The target is C-type lectin lectoxin-Lio2-like isoform X1, from Characiphysae.

Target sequence: MNGNGKWFSVPCENDALALCYHTSIYVSSGKMSWEEALDYCQEGNRSRILQVQSKTQQGDVEAELRRGRVSEPVWVGLRQSVLFGFWLWTDGATAFPYTNWYRGEQPEHQNSHHCGAIDPQKDFQWCDRDCDSKFRVLCRV

Starting binder sequence: GLSKEELIRLGFRRIVENPPKTEEEQLEAFVNFKARLKGDNSPEARERYKKIFRERKKEAPDELPLFVSLARSR

Structure prediction before any mutation:
């Protein structure tokens, strides 16, 4: 349970006690556009659309998506500036130094795919997608 | 020199830390960013970058202020 616990960053190394916690990740049940996903994650008991800024965070996402048997792309808080071509997390942080782009490079600015999703079919790598596409979303809680 | 990723990151930081307010300022910021990223600040290259900016500005006229606002409101 991730209520008021202080164990968010401690990995569970054994099964003797469930005293460690991970940052909670929630996968929506419904599909929505990327803009709707921003609003969805800020509602209820969720805090914001998920950011993945480390290999550890990427691993937590992969585990959650595998546990939920999610096979389609899911939205994360990545957006490309149409004007400048930057890929950014929604809090303004750059998508560096940790990245997990499909094919190893951030997508170029040359199509209408300006929002970022994690694709379980592409080894959970990040892919650019049309922001109007309807996908489930990852939220931090 | 800096890597392509580092140049992109620095270009973004400059914009967020001192957001260009007018379209003229945005154009100049974009042209300077592209010149640094491509390693070509010739007058001919700068005109190509201006053309790209104008096309993208038509497509997303209010995008930059929205991103900067989101980044700062955290």
């Amino acid at each position: 349970m991730n209520g008021n616990g202080k164990w968010f960053s401690v990995p569970c190394e054994n099964d003797a006690l469930a005293l460690c916690y991970h940052t909670s990740i929630y996968v929506s049940s419904g599909k929505m556009s990327w803009e709707e996903a921003l609003d969805y994650c800020q509602e209820g008991n969720r805090s914001r659309i998920l950011q993945v800024q480390s290999k550890t965070q990427q691993g937590d996402v992969e585990a959650e998506l595998r546990r939920g048997r999610v096979s389609e792309p899911v939205w994360v808080g990545l957006r490309q500036s149409v004007l400048f071509g930057f890929w950014l997390w929604t809090d303004g942080a750059t998508a560096f130094p940790y990245t997990n782009w499909y094919r190893g490079e951030q997508p170029e600015h040359q199509n209408s795919h300006h929002c970022g999703a994690i694709d379980p079919q592409k080894d959970f790598q990040w892919c650019d997608r049309d922001c109007d596409s309807k996908f489930r979303v990852l939220c931090r809680v | 020199g800096l890597s392509k990723e580092e140049l992109i990151r620095l270009g973004f930081r400059r914009i967020v830390e001192n957001p260009p307010k007018t379209e003229e300022e945005q154009l100049e910021a974009f042209v300077n960013f592209k010149a640094r990223l491509k390693g070509d600040n010739s007058p001919e290259a700068r005109e190509r970058y201006k053309k790209i900016f104008r096309e993208r500005k038509k497509e997303a006229p209010d995008e930059l202020p929205l991103f900067v606002s989101l980044a700062r409101s955290r």

All the structures and binding effects described here come from computation, not from measurement.

## Position 9

What does R9S do in the binder's first helix? The modelled interaction gets stronger. Arg9 lies against the target's Thr94, whereas Ser9 touches its Phe96, and the binder's Phe67 gains contact with the target's Phe86. Removing a long side chain may let the helix settle differently. This mutant becomes the parent sequence, the basis for further changes.

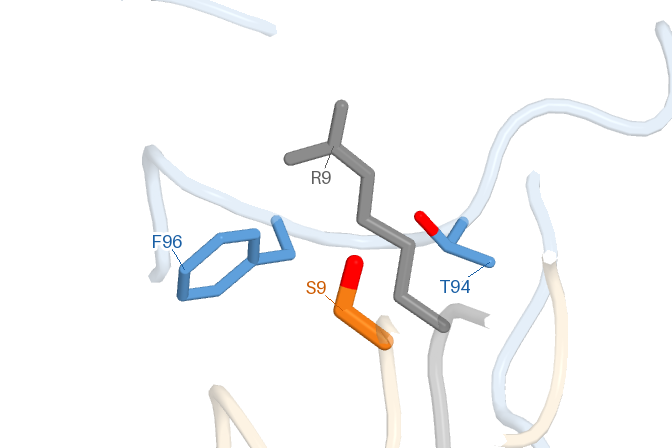
R9S near the target's Thr94 and Phe96, with the old side chain gray, the new one orange and target residues blue. These views use one predicted model apiece and draw its polar contacts as dashes; the description keeps to bonds found in a majority of the models.

## Position 12

What happens when F12W enlarges a ring in the same helix? The mutant is expected to be a stronger binder. Trp12 keeps phenylalanine's contacts with the target's Phe86, Leu88 and Thr94 and adds a hydrogen bond to the backbone of Gly92. Tryptophan has a ring NH that phenylalanine lacks, so it probably suits a hydrophobic patch edged by a backbone carbonyl. The change is kept.

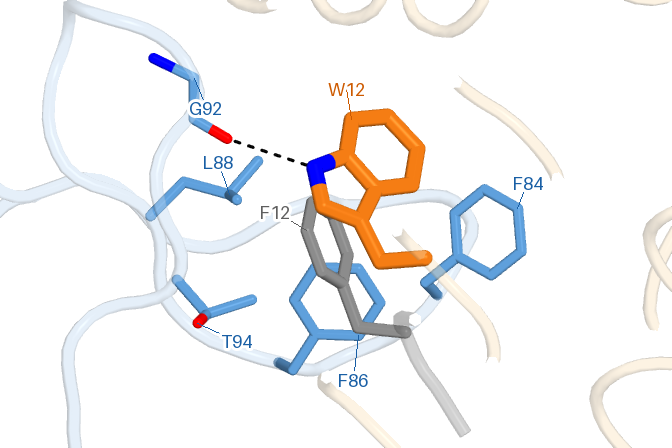
F12W among the target's Phe84, Phe86, Leu88, Gly92 and Thr94.

## Positions 9 and 48

How does the binder take S9K together with R48K? The modelled interaction stays about the same. In the parent sequence Ser9 now hydrogen-bonds to the target's Thr94, which Lys9 only grazes, and neither residue at binder position 48 makes lasting contact. That hydrogen bond therefore looks dispensable. Neither change is adopted.

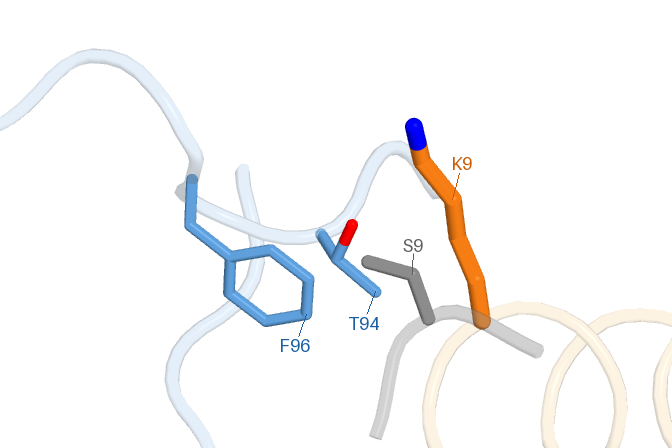
S9K beside the target's Thr94 and Phe96.

## Position 26

What comes of Q26W in the second helix? A weaker binder is expected. Gln26 has no regular partner on the target, while Trp26 reaches the target's Phe84, as does the binder's Trp12 in this mutant. These added contacts do not explain the loss, but they show that more contact need not mean a better design. Gln26 stays.

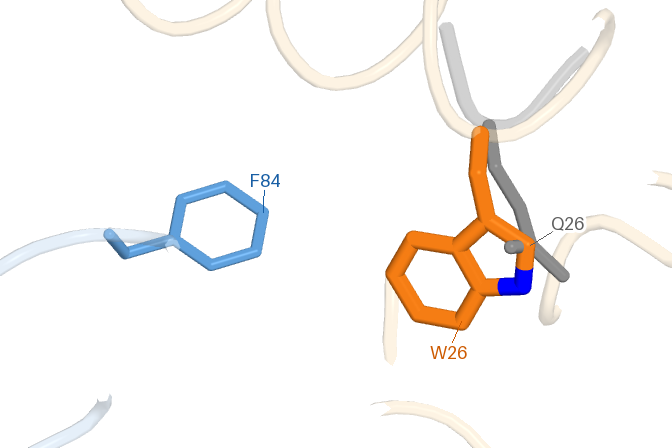
Q26W and the target's Phe84.

## Positions 30 and 67

What follows from combining F30Y and F67T? The modelled interaction gets much weaker, and the binder can no longer be placed reliably. In the parent sequence, Phe30 rests on the target's Phe84, and Phe67 on its Arg79, Ser81 and Leu88. A hydroxyl in a hydrophobic contact could be costly, as could the loss of a large ring, but the two effects cannot be separated. Both phenylalanines remain.

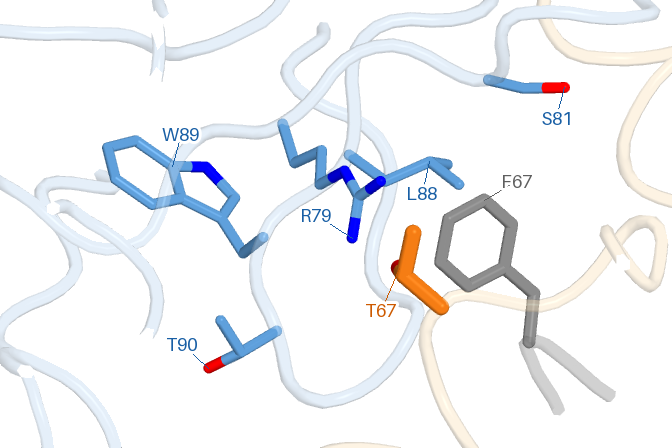
F67T with the target's Arg79, Ser81, Leu88, Trp89 and Thr90.

## Positions 56 and 63

How do R56M and E63K fare together? This mutant is expected to be a much weaker binder, with no trustworthy bound arrangement. The binder's Arg56 normally hydrogen-bonds to the backbone of the target's Leu83, while Glu63 bonds to Ser81 and the backbone of Val82 and Leu83. Methionine cannot donate arginine's bond, and lysine cannot accept glutamate's, so either change could undo the hold on this loop. Both are discarded.

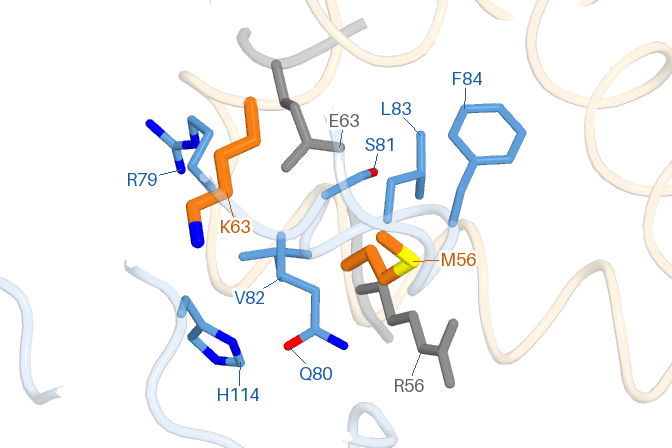
E63K and R56M, laid onto the parent sequence's pose, by the target's Arg79 through Phe84 and His114.

## Positions 9 and 14

What about S9Y with R14E? The modelled interaction gets stronger. Tyr9 trades serine's hydrogen bond for contact with both Thr94 and Phe96 of the target, and the binder's Glu6 replaces Ile8 against Phe96. Position 14 stays clear of the target. The broad ring is a plausible cause, although the charge reversal may contribute. Both changes enter the parent sequence.

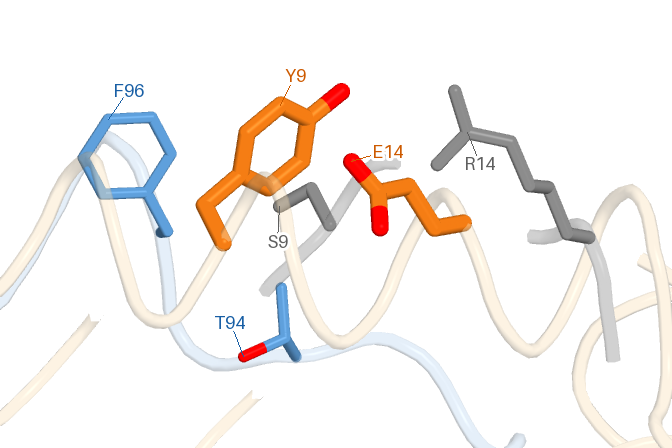
S9Y and R14E, with the target's Thr94 and Phe96.

## Positions 63 and 74

Where do E63V and R74E take the design? They are expected to make a much weaker binder. Val63 cannot form glutamate's hydrogen bonds to the target's Ser81, Val82 and Leu83, and merely brushes Leu83. Glu74 gives up arginine's contacts with the target's Asp91 and Ala93, perhaps repelled by the aspartate. Either loss could matter, and the pair is dropped.

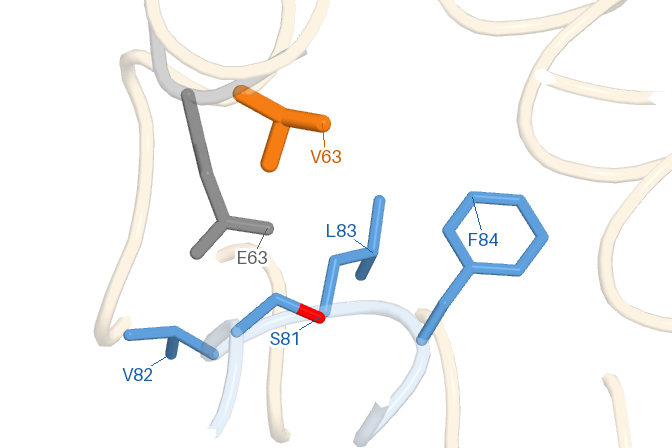
E63V beside the target's Ser81, Val82, Leu83 and Phe84.

## Positions 30 and 56

What is the effect of F30T plus R56F? The modelled interaction becomes much weaker. Thr30 still touches the target's Phe84 but loses Leu83. Phe56 keeps arginine's neighbours and also reaches the target's Gln110 and Asn111, yet cannot bond to the Leu83 backbone. The wider contact apparently fails to repay the lost ring, the lost bond, or both. The parent sequence stands.

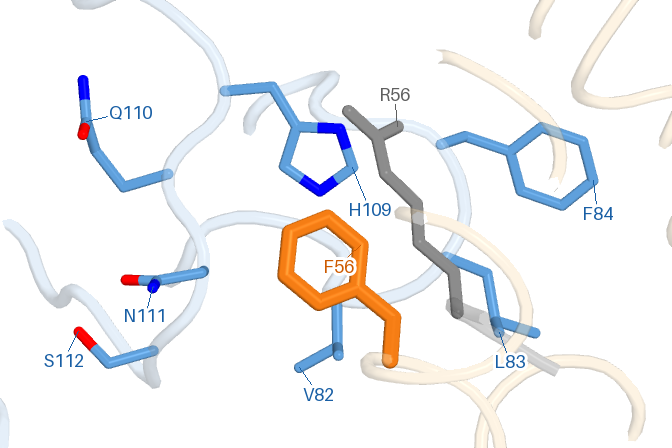
R56F with the target's Val82 through Phe84 and His109 through Ser112.

## Position 60

What does A60E do in the loop between the third and fourth helices? A much weaker binder is predicted. Ala60 and Glu60 both touch the target's Val82, so the contacts alone give no explanation. A larger, charged side chain may sit poorly against valine, especially close to the binder's own Glu59 and Glu63. Alanine is retained.

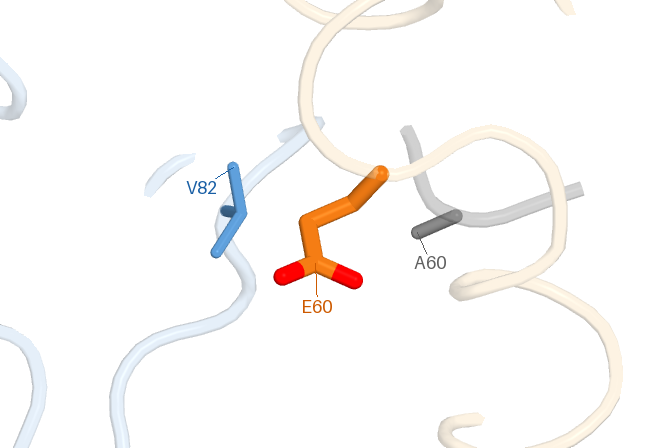
A60E next to the target's Val82.

## Position 63

How much does the one-carbon shortening in E63D matter? The modelled interaction gets much weaker. Asp63 preserves the hydrogen bonds to the target's Ser81 and the backbone of Val82 and Leu83, losing only the close fit against Val82. Glutamate's extra reach may let it make those bonds without strain while covering the valine. Glu63 stays.

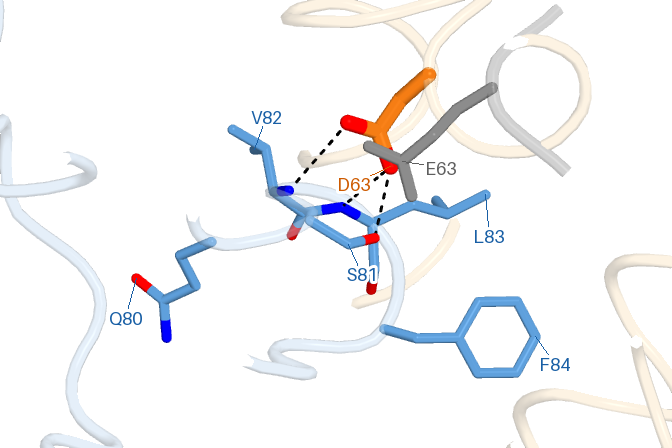
E63D along the target's Gln80 through Phe84.

## Position 71

What results from A71S in the fourth helix? The mutant is expected to bind about as well as the parent sequence. Ala71 touches the target's Gly92, whereas Ser71 hydrogen-bonds to its Glu35. The binder also gains contacts with the target's Phe84 and Phe86, but Glu63 loses its bonds to Ser81 and Leu83. Gains and losses seem to cancel, and the change is not kept.

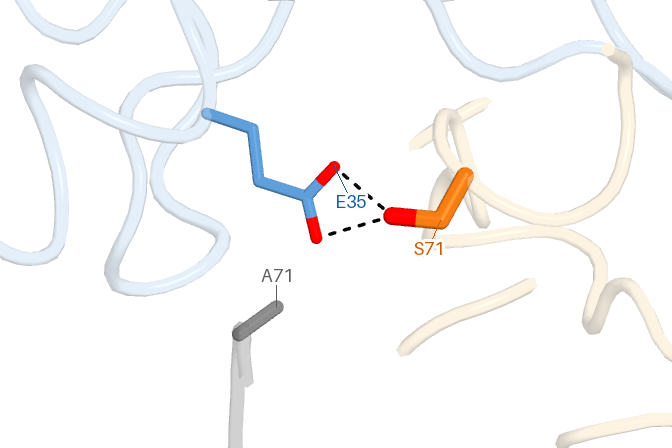
A71S and the target's Glu35, with the old binder laid onto the new pose.

## Positions 53 and 56

What if the third helix carries F53L and R56G? The modelled interaction is much weaker, and the binder's placement becomes uncertain. Both original residues contact the target's Leu83. Leucine offers less surface than phenylalanine, while glycine removes arginine's hydrogen bond and tends to destabilize helices. Any of these could contribute, and neither change goes forward.

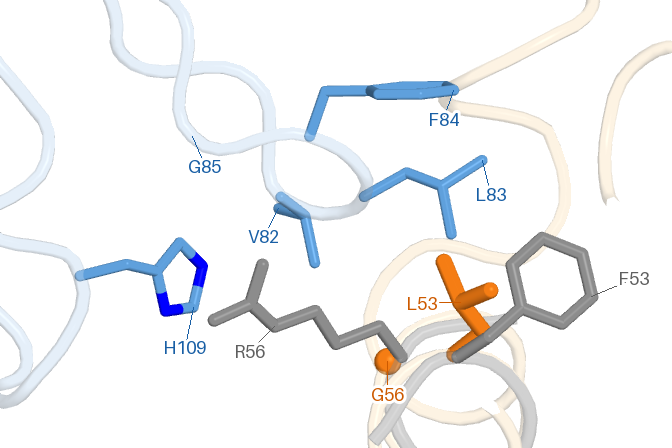
R56G and F53L, laid onto the parent sequence's pose, near the target's Val82 through Gly85 and His109.

## Positions 56 and 64

How does R56Q behave alongside L64D? The modelled interaction is essentially unchanged, though the binder shifts position. Gln56 keeps the bond to the target's Leu83 backbone and adds one to His109. Asp64 leaves leucine's contact with the target's Phe84 and bonds to Ser81 and the Val82 and Leu83 backbone, while the binder's Glu63 lets go of Ser81. Other polar groups can apparently serve this loop. The parent sequence is left as it is.

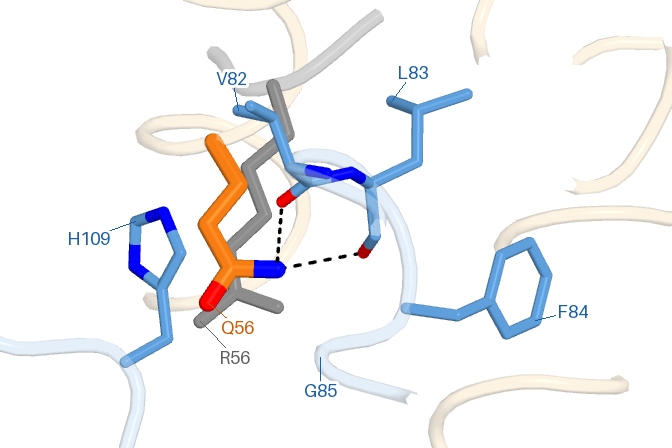
R56Q by the target's Val82 through Gly85 and His109.

## Position 12 again

What does W12E bring? The mutant is expected to be a much weaker binder. Of tryptophan's partners on the target, Phe86, Gly92, Ala93 and Thr94, glutamate retains only Phe86, and the binder's Ile8 and Phe33 lose that ring too. A carboxylate can neither cover a hydrophobic patch nor donate a bond to a carbonyl, which probably explains the drop. Trp12 remains.

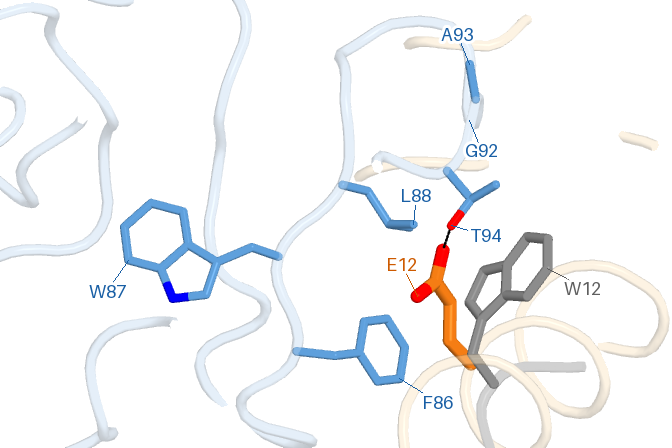
W12E with the target's Phe86 through Leu88 and Gly92 through Thr94.

## Positions 15 and 53

What do I15F and F53M do as a pair? The modelled interaction gets much weaker. Ile15 touches the target's Phe84 and Phe86, but Phe15 meets only Phe84. Met53 still contacts the target's Leu83, as Phe53 does. These modest differences hardly account for so large a loss, though shape may matter as well as hydrophobicity. Both changes are set aside.

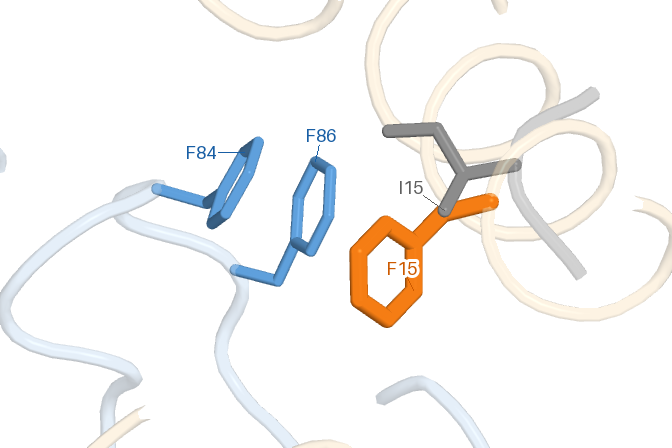
I15F beside the target's Phe84 and Phe86.

## Positions 19 and 37

What happens with P19A in a loop and L37V in the second helix? This mutant is expected to be a stronger binder. Neither position makes sustained contact with the target before or after, so contacts do not explain the gain. One or both changes may adjust how the binder's helices sit. Both are kept.

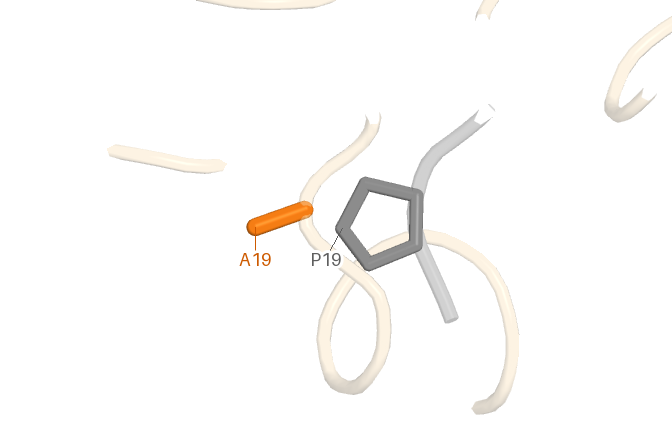
P19A, with no target residue near enough to be drawn.

## What the target asks of a binder

The best design carries R9Y, F12W, R14E, P19A and L37V. Its interface is predicted with confidence, and it is expected to be a much stronger binder than the starting sequence.

Final sequence: GLSKEELIYLGWREIVENAPKTEEEQLEAFVNFKARVKGDNSPEARERYKKIFRERKKEAPDELPLFVSLARSR

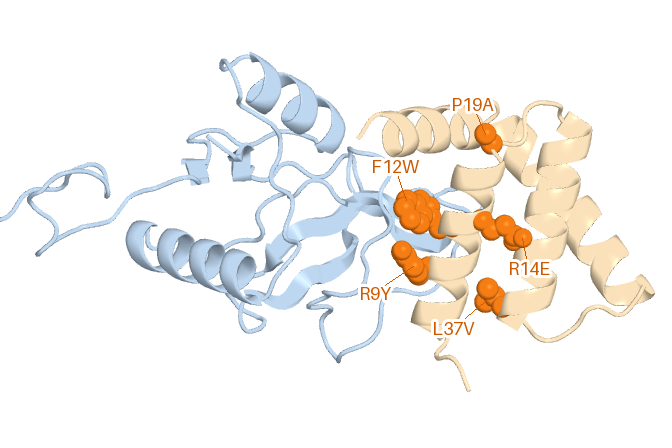
The final complex, with the target pale blue, the binder pale orange and side chains that differ from the start as orange spheres.

The predictions favor a hydrophobic face over the target's Leu83, Phe84, Phe86 and Leu88, supplied by the binder's Ile8, Trp12, Ile15, Phe30, Phe33, Phe53, Leu64 and Phe67. Tryptophan suits position 12, where it also bonds to the target's Gly92 backbone, and Tyr9 covers the target's Phe96.

They also favor hydrogen-bonding partners for the target's Ser81 to Leu83: glutamate at binder position 63 and a donor at 56, either arginine or, alongside Asp64, glutamine. At the edges, the binder's Lys4 and Arg74 form salt bridges with the target's Glu108 and Asp91, although neither is tested alone.

The single changes argue against glutamate at 12 or 60, aspartate at 63 and tryptophan at 26. Replacing Ile15, Phe30, Phe53 or Phe67 also looks risky, but that evidence comes only from paired changes.